The target was a nucleotidyltransferase domain-containing protein from Synechococcus.

Target sequence: MSQDIAYKKSNKITPWAVTEAKIAQVLERLLLDGSSAKIIIFGSAVRGELQFANDLDLMVIEKNISNRYQEIIRLRKLLSDVLIPIDLVVTTEESFSERSLIPGTIEYQAALQGRVLYEAS

Starting nanobody, numbered sequentially along the chain: QVQLQESGGGLVQAGGSLRLSCAASAALSSGALLGWYRQAPGKERAAAAAALNGGPGRAADSVKGRFTISRDNAKNTVYLQMNSLKPEDTAVYYCAAFEISGGFKVYWGQGTQVTVSS

Predicted starting complex, target first:
């Protein structure tokens, strides 16, 4: 009885849990925006079951960025109505190509264990 | 393995309309993102419209108000209604499906040519 109740509680999905539907919403917004050359998810959402991840590690790679800080703000606003915590990293194709070869960088982590959701041909 | 086939492209005068169809060879999951992409000569492929299963269709800003995406899940078919066409809409139009479940798969169609003459 009590063990069954604990099991049910441990399997509850919170309103902010990472789900396939929410990842599809993120992808929809980024694709229609058109600025992304490559989109990668990584971290705990890739290593485990999506519905139990507490956030989404998201890398957006663009061809050119005039101001990285302002682009982060713009993209956070674009994604603001998707109900999940997003750890957003924004970088360029050039920076990604260089830094993804350097152990210890976030780009290396994304390249090594991430999943590519989209890549422009 | 899902195959996507576009149809409905062709030559149309500016101000005209076309309706594109994309038939999928099998039903896609309820979480799939379906969309229309276009590639003009010398440009990169860009999204024109997309729809989530059960959700409203959305269009890119460049075609908002002119292009409408819709789905017929019973026929495994996605449509793109293109109105008020302009010469800059000339492109190859591709259907795509993004399956999020089961390992993040992407399916692309072969493309259909749309040419808008002045």
């Amino acid at each position: 009885m009590s063990q069954d109740i604990a099991y049910k509680k441990s399997n509850k999905i919170t309103p902010w849990a990472v789900t396939e539907a929410k990842i599809a919403q993120v992808l929809e917004r980024l694709l229609l925006d058109g600025s992304s050359a490559k989109i990668i998810i990584f971290g705990s959402a890739v290593r485990g079951e999506l519905q139990f991840a507490n956030d989404l590690d998201l890398m957006v790679i663009e061809k050119n960025i005039s101001n990285r800080y302002q682009e982060i703000i713009r993209l956070r606003k674009l994604l603001s109505d998707v109900l999940i915590p997003i750890d957003l990293v924004v970088t360029t194709e050039e920076s990604f190509s260089e830094r993804s070869l350097i152990p210890g960088t976030i780009e290396y982590q994304a390249a090594l264990q991430g999943r590519v959701l989209y890549e422009a041909s | 393995q899902v195959q996507l086939q576009e149809s409905g492209g062709g030559l149309v005068q500016a101000g005209g309309s076309l309706r594109l169809s994309c038939a999928a060879s099998a039903a896609l999951s309820s979480g799939a993102l379906l969309g229309w992409y276009r590639q003009a000569p010398g440009k990169e492929r860009a999204a024109a419209a997309a729809a989530l299963n059960g959700g409203p269709g959305r269009a890119a800003d460049s075609v908002k108000g002119r292009f409408t995406i819709s789905r017929d899940n019973a026929k495994n078919t996605v449509y793109l209604q293109m109105n008020s066409l302009k010469p800059e809409d000339t492109a190859v139009y591709y259907c795509a499906a993004f399956e999020i479940s089961g390992g993040f798969k992407v399916y692309w169609g072969q493309g259909t040519q749309v040419t808008v003459s002045s």

All structures and binding effects described here were predicted by computation, and none was measured in a laboratory.

## Round 1: L33R

The CDR1 substitution L33R was predicted to weaken binding greatly. The nanobody's L33 had rested against L27 and E28 on a target helix, whereas the arginine variant could not be placed reliably. Although arginine can pair with glutamate, a long, charged side chain was probably a poor replacement for a leucine fitted against the helix.

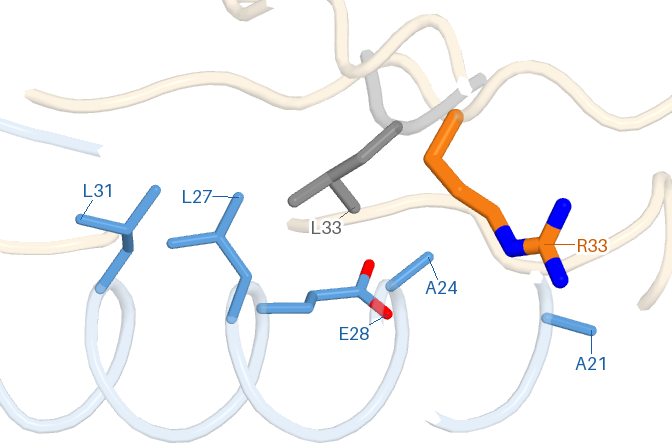
L33R near target L27, E28 and L31, with the old side chain in gray, the new one in orange and target residues in blue. Only one of the repeated predictions is pictured each time, with dashes for its possible hydrogen bonds; some don't hold up in repeat predictions, and the text doesn't count them.

## Round 2: L33H + V106I

L33H + V106I underperformed badly in silico and yielded no trustworthy model of the complex. Histidine put a polar ring where leucine had met target L27 and E28. V106, in CDR3, had only grazed target L117, making position 33 the likelier cause, though the pair was not separated.

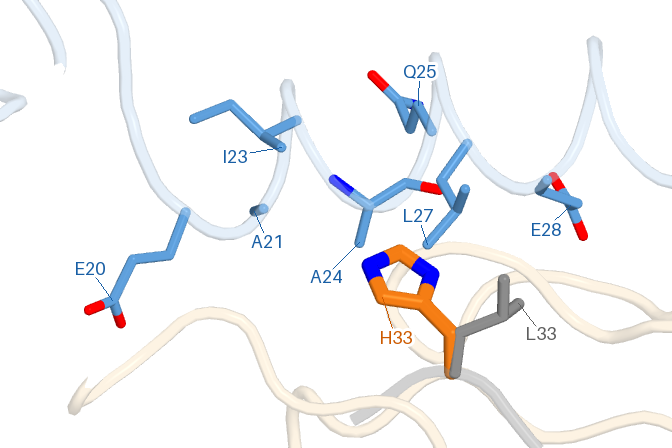
L33H, with the variant laid onto the earlier pose, near target A24, L27 and E28.

## Round 3: S101V

The calculation disfavored S101V, in CDR3. Serine had made marginal contact with target E20, and valine pressed more fully against it. Extra contact was therefore no guarantee of improvement: a branched, nonpolar group may have crowded the glutamate or restricted the loop.

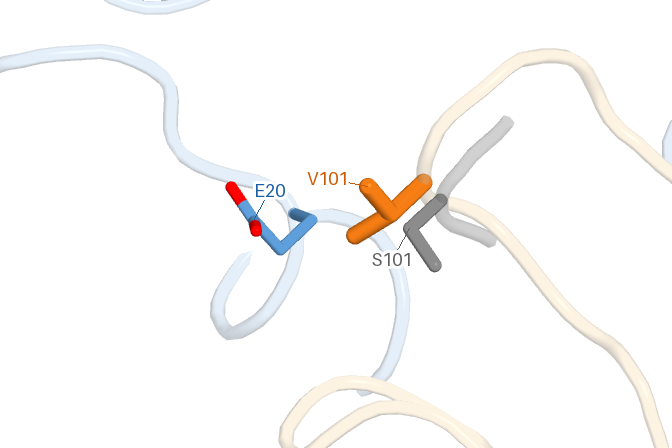
S101V beside target E20.

## Round 4: L33M

L33M was predicted to weaken binding severely. Leucine's contacts with target L27 and E28 gave way to an uncertain binding arrangement. Methionine is hydrophobic and similar in size, but unbranched and more flexible, which suggested that this site depended on leucine's shape as well as its nonpolar character.

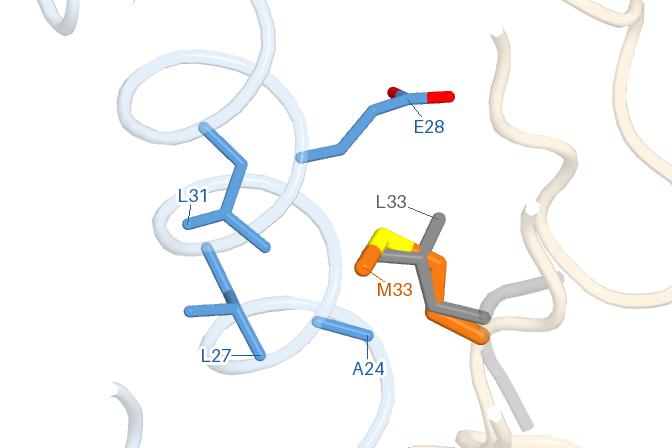
L33M near target A24, L27, E28 and L31.

## Round 5: L34M + S101G

L34M + S101G outperformed the starting design in silico and became the incumbent. Neither leucine nor methionine at CDR1 position 34 touched the target consistently, and glycine at 101 only brushed target E20, as serine had. The contacts did not explain the gain, which may have come from internal packing or a more pliable CDR3.

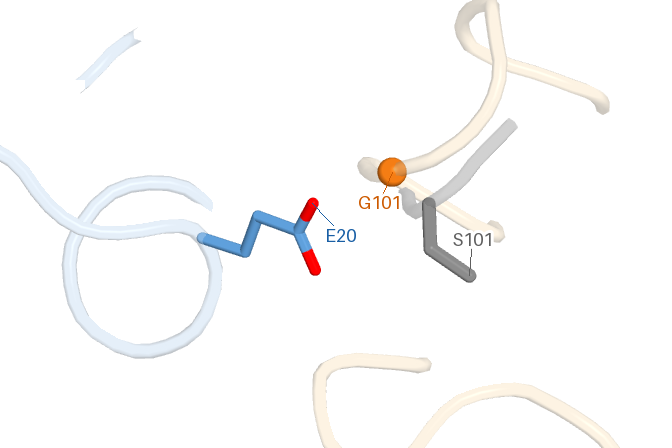
S101G beside target E20.

## Round 6: G31T + F98Y

The calculation favored G31T + F98Y, and both substitutions were carried forward. In CDR1, glycine had scarcely reached target A24, while threonine hydrogen-bonded to E20 and lay against E20 and A21. In CDR3, tyrosine kept phenylalanine's contacts with target L27 and L31 but lost the one with Y118. Either the added helix contacts or the modified aromatic ring could have supplied the benefit.

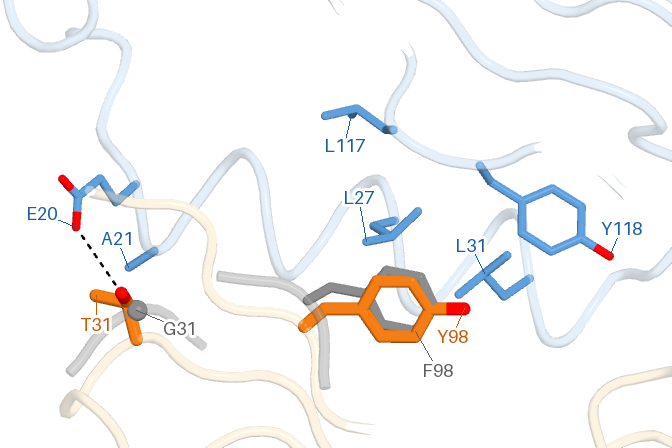
F98Y and G31T with target E20, A21, L27, L31, L117 and Y118.

## Round 7: A50R + G101N

A50R + G101N fell far below the incumbent in silico, leaving no dependable model of the complex. A50, in CDR2, had sat against target L32, a nonpolar contact ill suited to a large, charged arginine. Asparagine also added bulk where glycine had skimmed target E20, so either substitution could have been responsible.

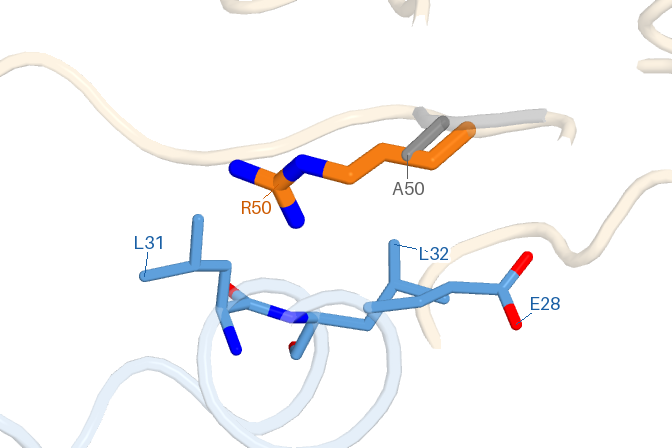
A50R near target E28, L31 and L32.

## Round 8: L28T

The CDR1 substitution L28T left predicted binding essentially unchanged and was not kept. Neither side chain had a lasting contact with the target. Elsewhere, the nanobody's T31 lost its hold on target E20 and A21, while the G101 backbone gained a hydrogen bond to E20. These shifts may have offset each other.

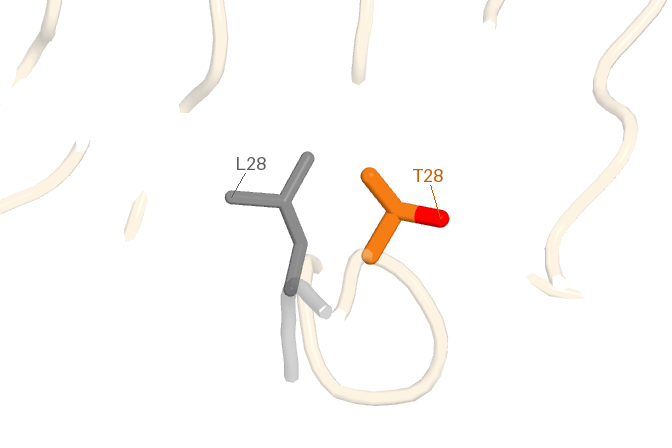
L28T, with no target residue close enough to be drawn.

## Round 9: A50V + A51K

A50V + A51K, both in CDR2, was strongly disfavored by the calculation. Valine kept the contact with target L32 and also reached E28, while lysine lost alanine's faint contact with E28 and formed no salt bridge. Nanobody Y37 gained target L31, but A47 lost L32 and Y98 lost L31. The larger side chains may have disturbed how the nanobody sat on the helix.

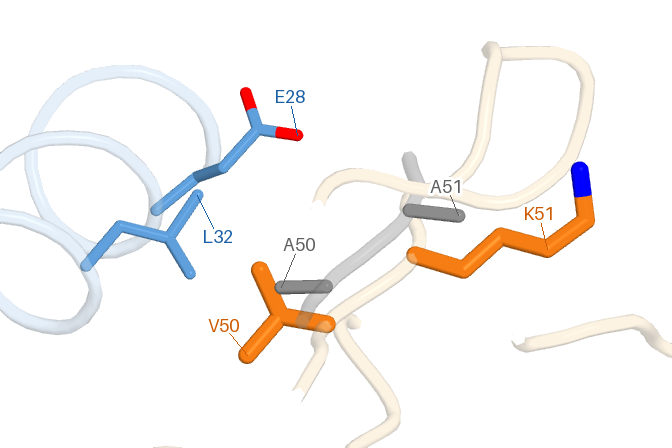
A50V and A51K near target E28 and L32.

## Round 10: T31F

T31F was predicted to strengthen binding and became the new incumbent. Yet phenylalanine had no stable target contact and gave up threonine's interactions with E20 and A21.

In the framework, Y37 gained target L31, and E44 met A120 while nearing the like-charged E93. Nanobody A47, R58 and Y98 lost packing against target L32, E28 and L31, respectively. These mixed shifts did not clearly explain the improvement, which may have arisen indirectly through the shape of CDR1.

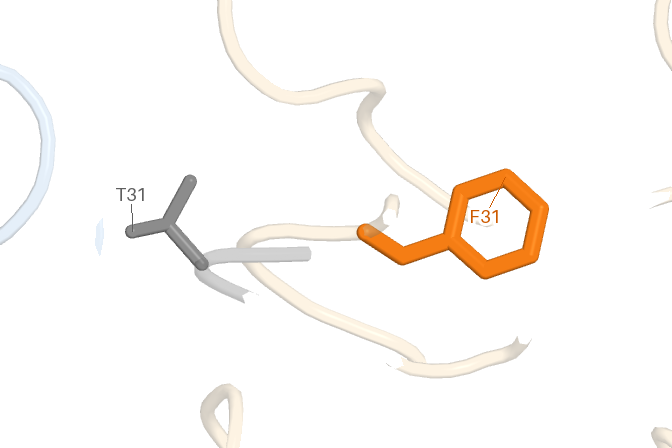
T31F, with the old binder laid onto the new pose and no target residue close enough to be drawn.

## Round 11: L52F + G101D

L52F + G101D underperformed the incumbent in silico. In CDR2, phenylalanine preserved leucine's contacts with target A24, Q25 and E28 and added a backbone hydrogen bond to E28. Aspartate kept the backbone bond from position 101 to target E20, but placed a negative charge beside that glutamate. Repulsion was a plausible cause, though nanobody Y37 also lost target L31 and Y118, and L52F was not tested alone.

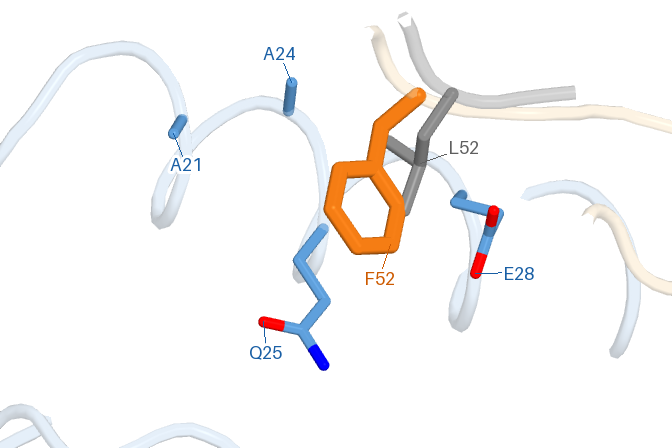
L52F against target A21, A24, Q25 and E28.

## Round 12: R58I

A large loss of binding was predicted for R58I, in CDR2. Arginine had formed a salt bridge with target E28 while lying against L32. Isoleucine retained only the L32 contact, so this single substitution pointed to the charge pair as arginine's key contribution.

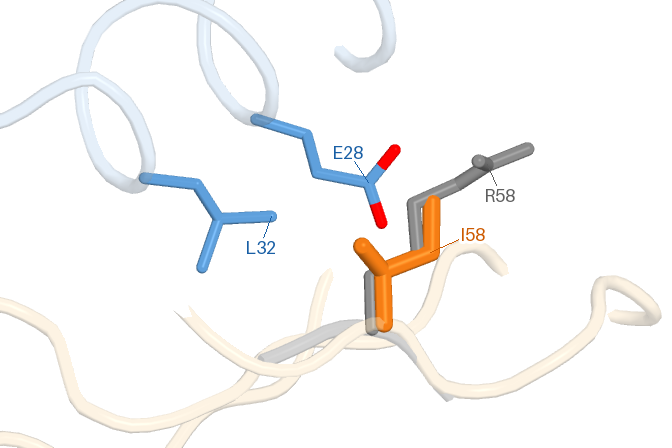
R58I near target E28 and L32.

## Round 13: R58W + G102Y

The calculation heavily disfavored R58W + G102Y and could not settle on a bound arrangement. Tryptophan, like isoleucine, lacked the charge needed for the salt bridge to target E28. Tyrosine may have compounded the loss by adding a large ring to CDR3 where glycine had only just touched target E20.

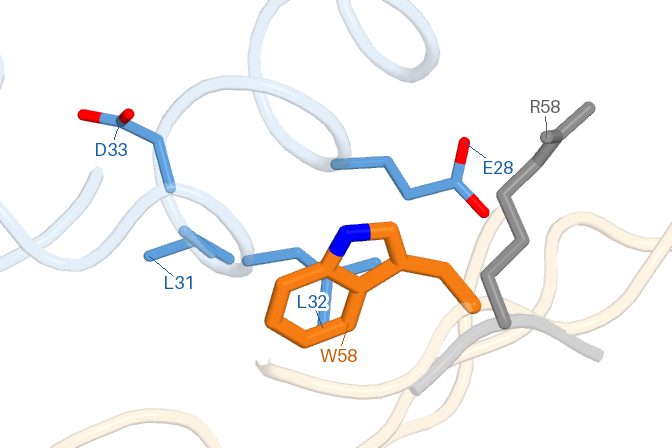
R58W, with the variant laid onto the earlier pose, near target E28, L31, L32 and D33.

## Round 14: G103D

G103D, in CDR3, was predicted to weaken binding. Glycine's backbone had hydrogen-bonded to R115 on a target strand. Aspartate might have seemed a natural partner for arginine, but it lost that bond and made only glancing contact. Nanobody I100 gained target E20 and I23, while Y37 lost Y118. The loop probably needed glycine's conformational freedom to present its backbone to R115.

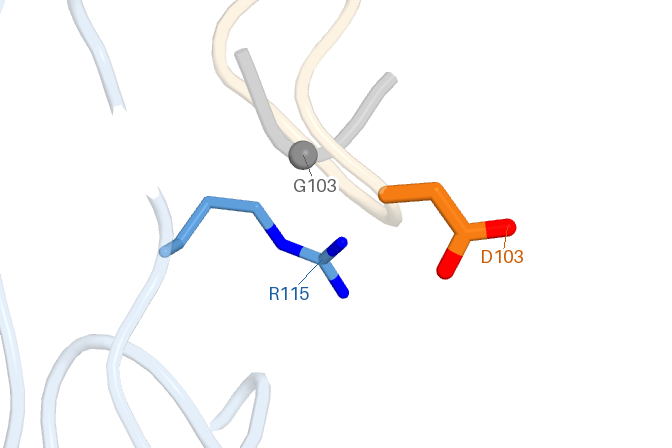
G103D beside target R115.

## Round 15: A32Y + A50M

A32Y + A50M did worse than the incumbent in silico. In CDR1, alanine had hardly touched target A24, whereas tyrosine lay against A24 and E20 and hydrogen-bonded to E20. Methionine at 50 kept the contact with target L32. However, nanobody R45 and Y98 lost their hydrogen bonds to the backbones of target A120 and L117. Added bulk against the helix may have displaced the nanobody from the target's C-terminal segment.

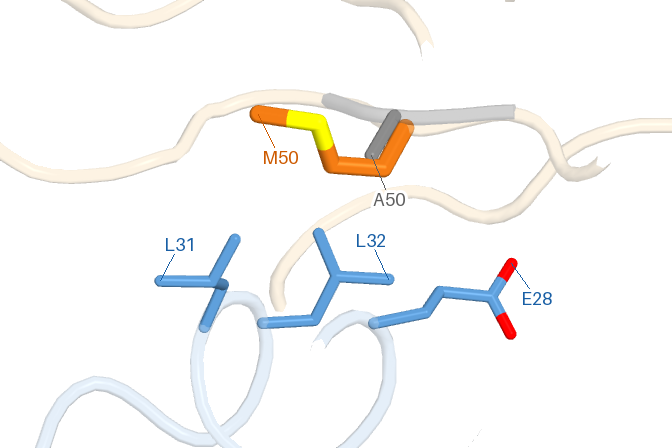
A50M near target E28, L31 and L32.

## Round 16: L33V

L33V was predicted to weaken binding sharply. The shorter valine touched target A24 instead of L27 and E28. Nanobody R58 lost its salt bridge to E28, and R45 lost its backbone bond with A120, despite new packing by Y98 and I100. Together with the arginine, histidine and methionine variants, this suggested that leucine's particular fit held the wider interface in register.

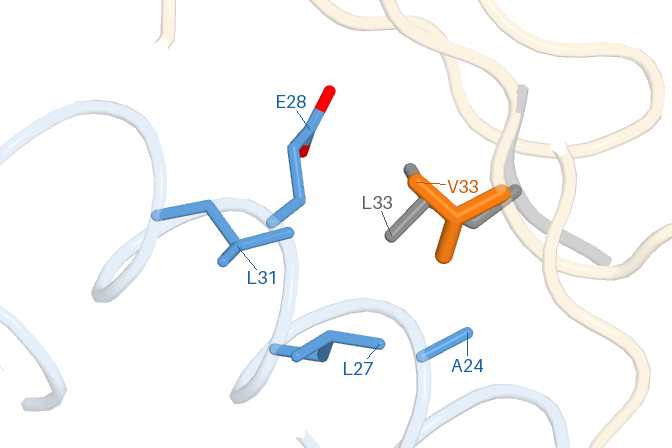
L33V near target A24, L27, E28 and L31.

## Round 17: P56H + I100S

P56H + I100S performed about as well as the incumbent in silico and was not adopted. In CDR2, histidine lost proline's slight contact with target E28. In CDR3, serine grazed target E20 much as isoleucine had. Both positions were peripheral in the incumbent, which probably explained their tolerance.

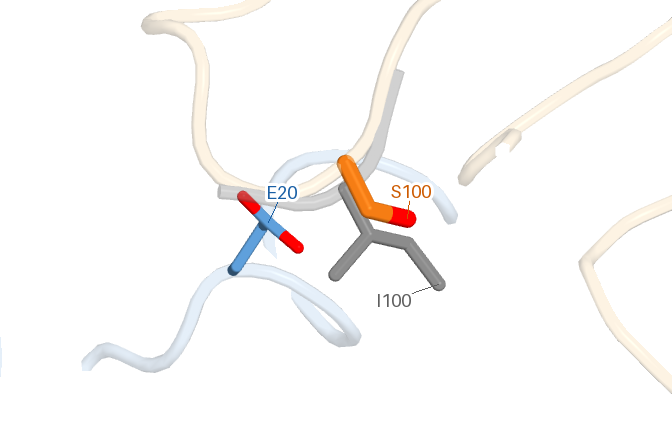
I100S beside target E20.

## The final design

The best design emerged from round 10. It differed from the start by G31F + L34M + F98Y + S101G, had a confidently modelled interface and was predicted to bind far more strongly.

Final sequence: QVQLQESGGGLVQAGGSLRLSCAASAALSSFALMGWYRQAPGKERAAAAAALNGGPGRAADSVKGRFTISRDNAKNTVYLQMNSLKPEDTAVYYCAAYEIGGGFKVYWGQGTQVTVSS

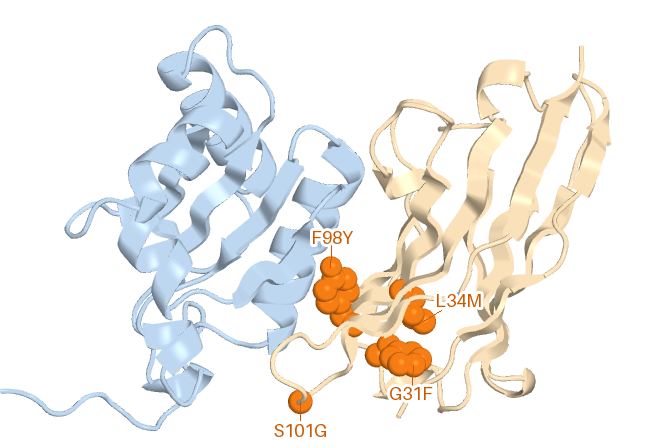
The final complex, with the target in pale blue, the nanobody in pale orange and the side chains that differed from the start as orange spheres.

## What the target wants from a binder

The predictions favored a close nonpolar fit along the target helix spanning E20 to L32, secured by a salt bridge. The clearest requirements were nanobody L33, against target L27 and E28, and R58, paired with E28. L52 covered target A24, Q25 and E28, while A47 and A50 met L31 and L32, respectively. Alanine appeared the safest choice at 50, although larger residues were only tried alongside other substitutions.

Aromatic residues linked this helix to the target's C-terminal strand region. Nanobody Y37 touched L31 and Y118, Y98 touched L27 and hydrogen-bonded to the L117 backbone, and F104 met E20, I23 and L117. The nanobody's backbone supplied further hydrogen bonds, from R45 to Y118 and A120, G101 to E20, and G103 to R115. Framework E44 formed a salt bridge with target K63.

The calculation favored keeping glycine at nanobody positions 101 and 103, and preferred phenylalanine to threonine at 31 even without direct contact. It disfavored every tested replacement of L33 or R58, along with variants that added bulk at 50 or a negative charge near target E20. New contacts often accompanied weaker predicted binding, so the designs to favor were those that preserved the leucine fit, the E28 salt bridge and the backbone hydrogen bonds together.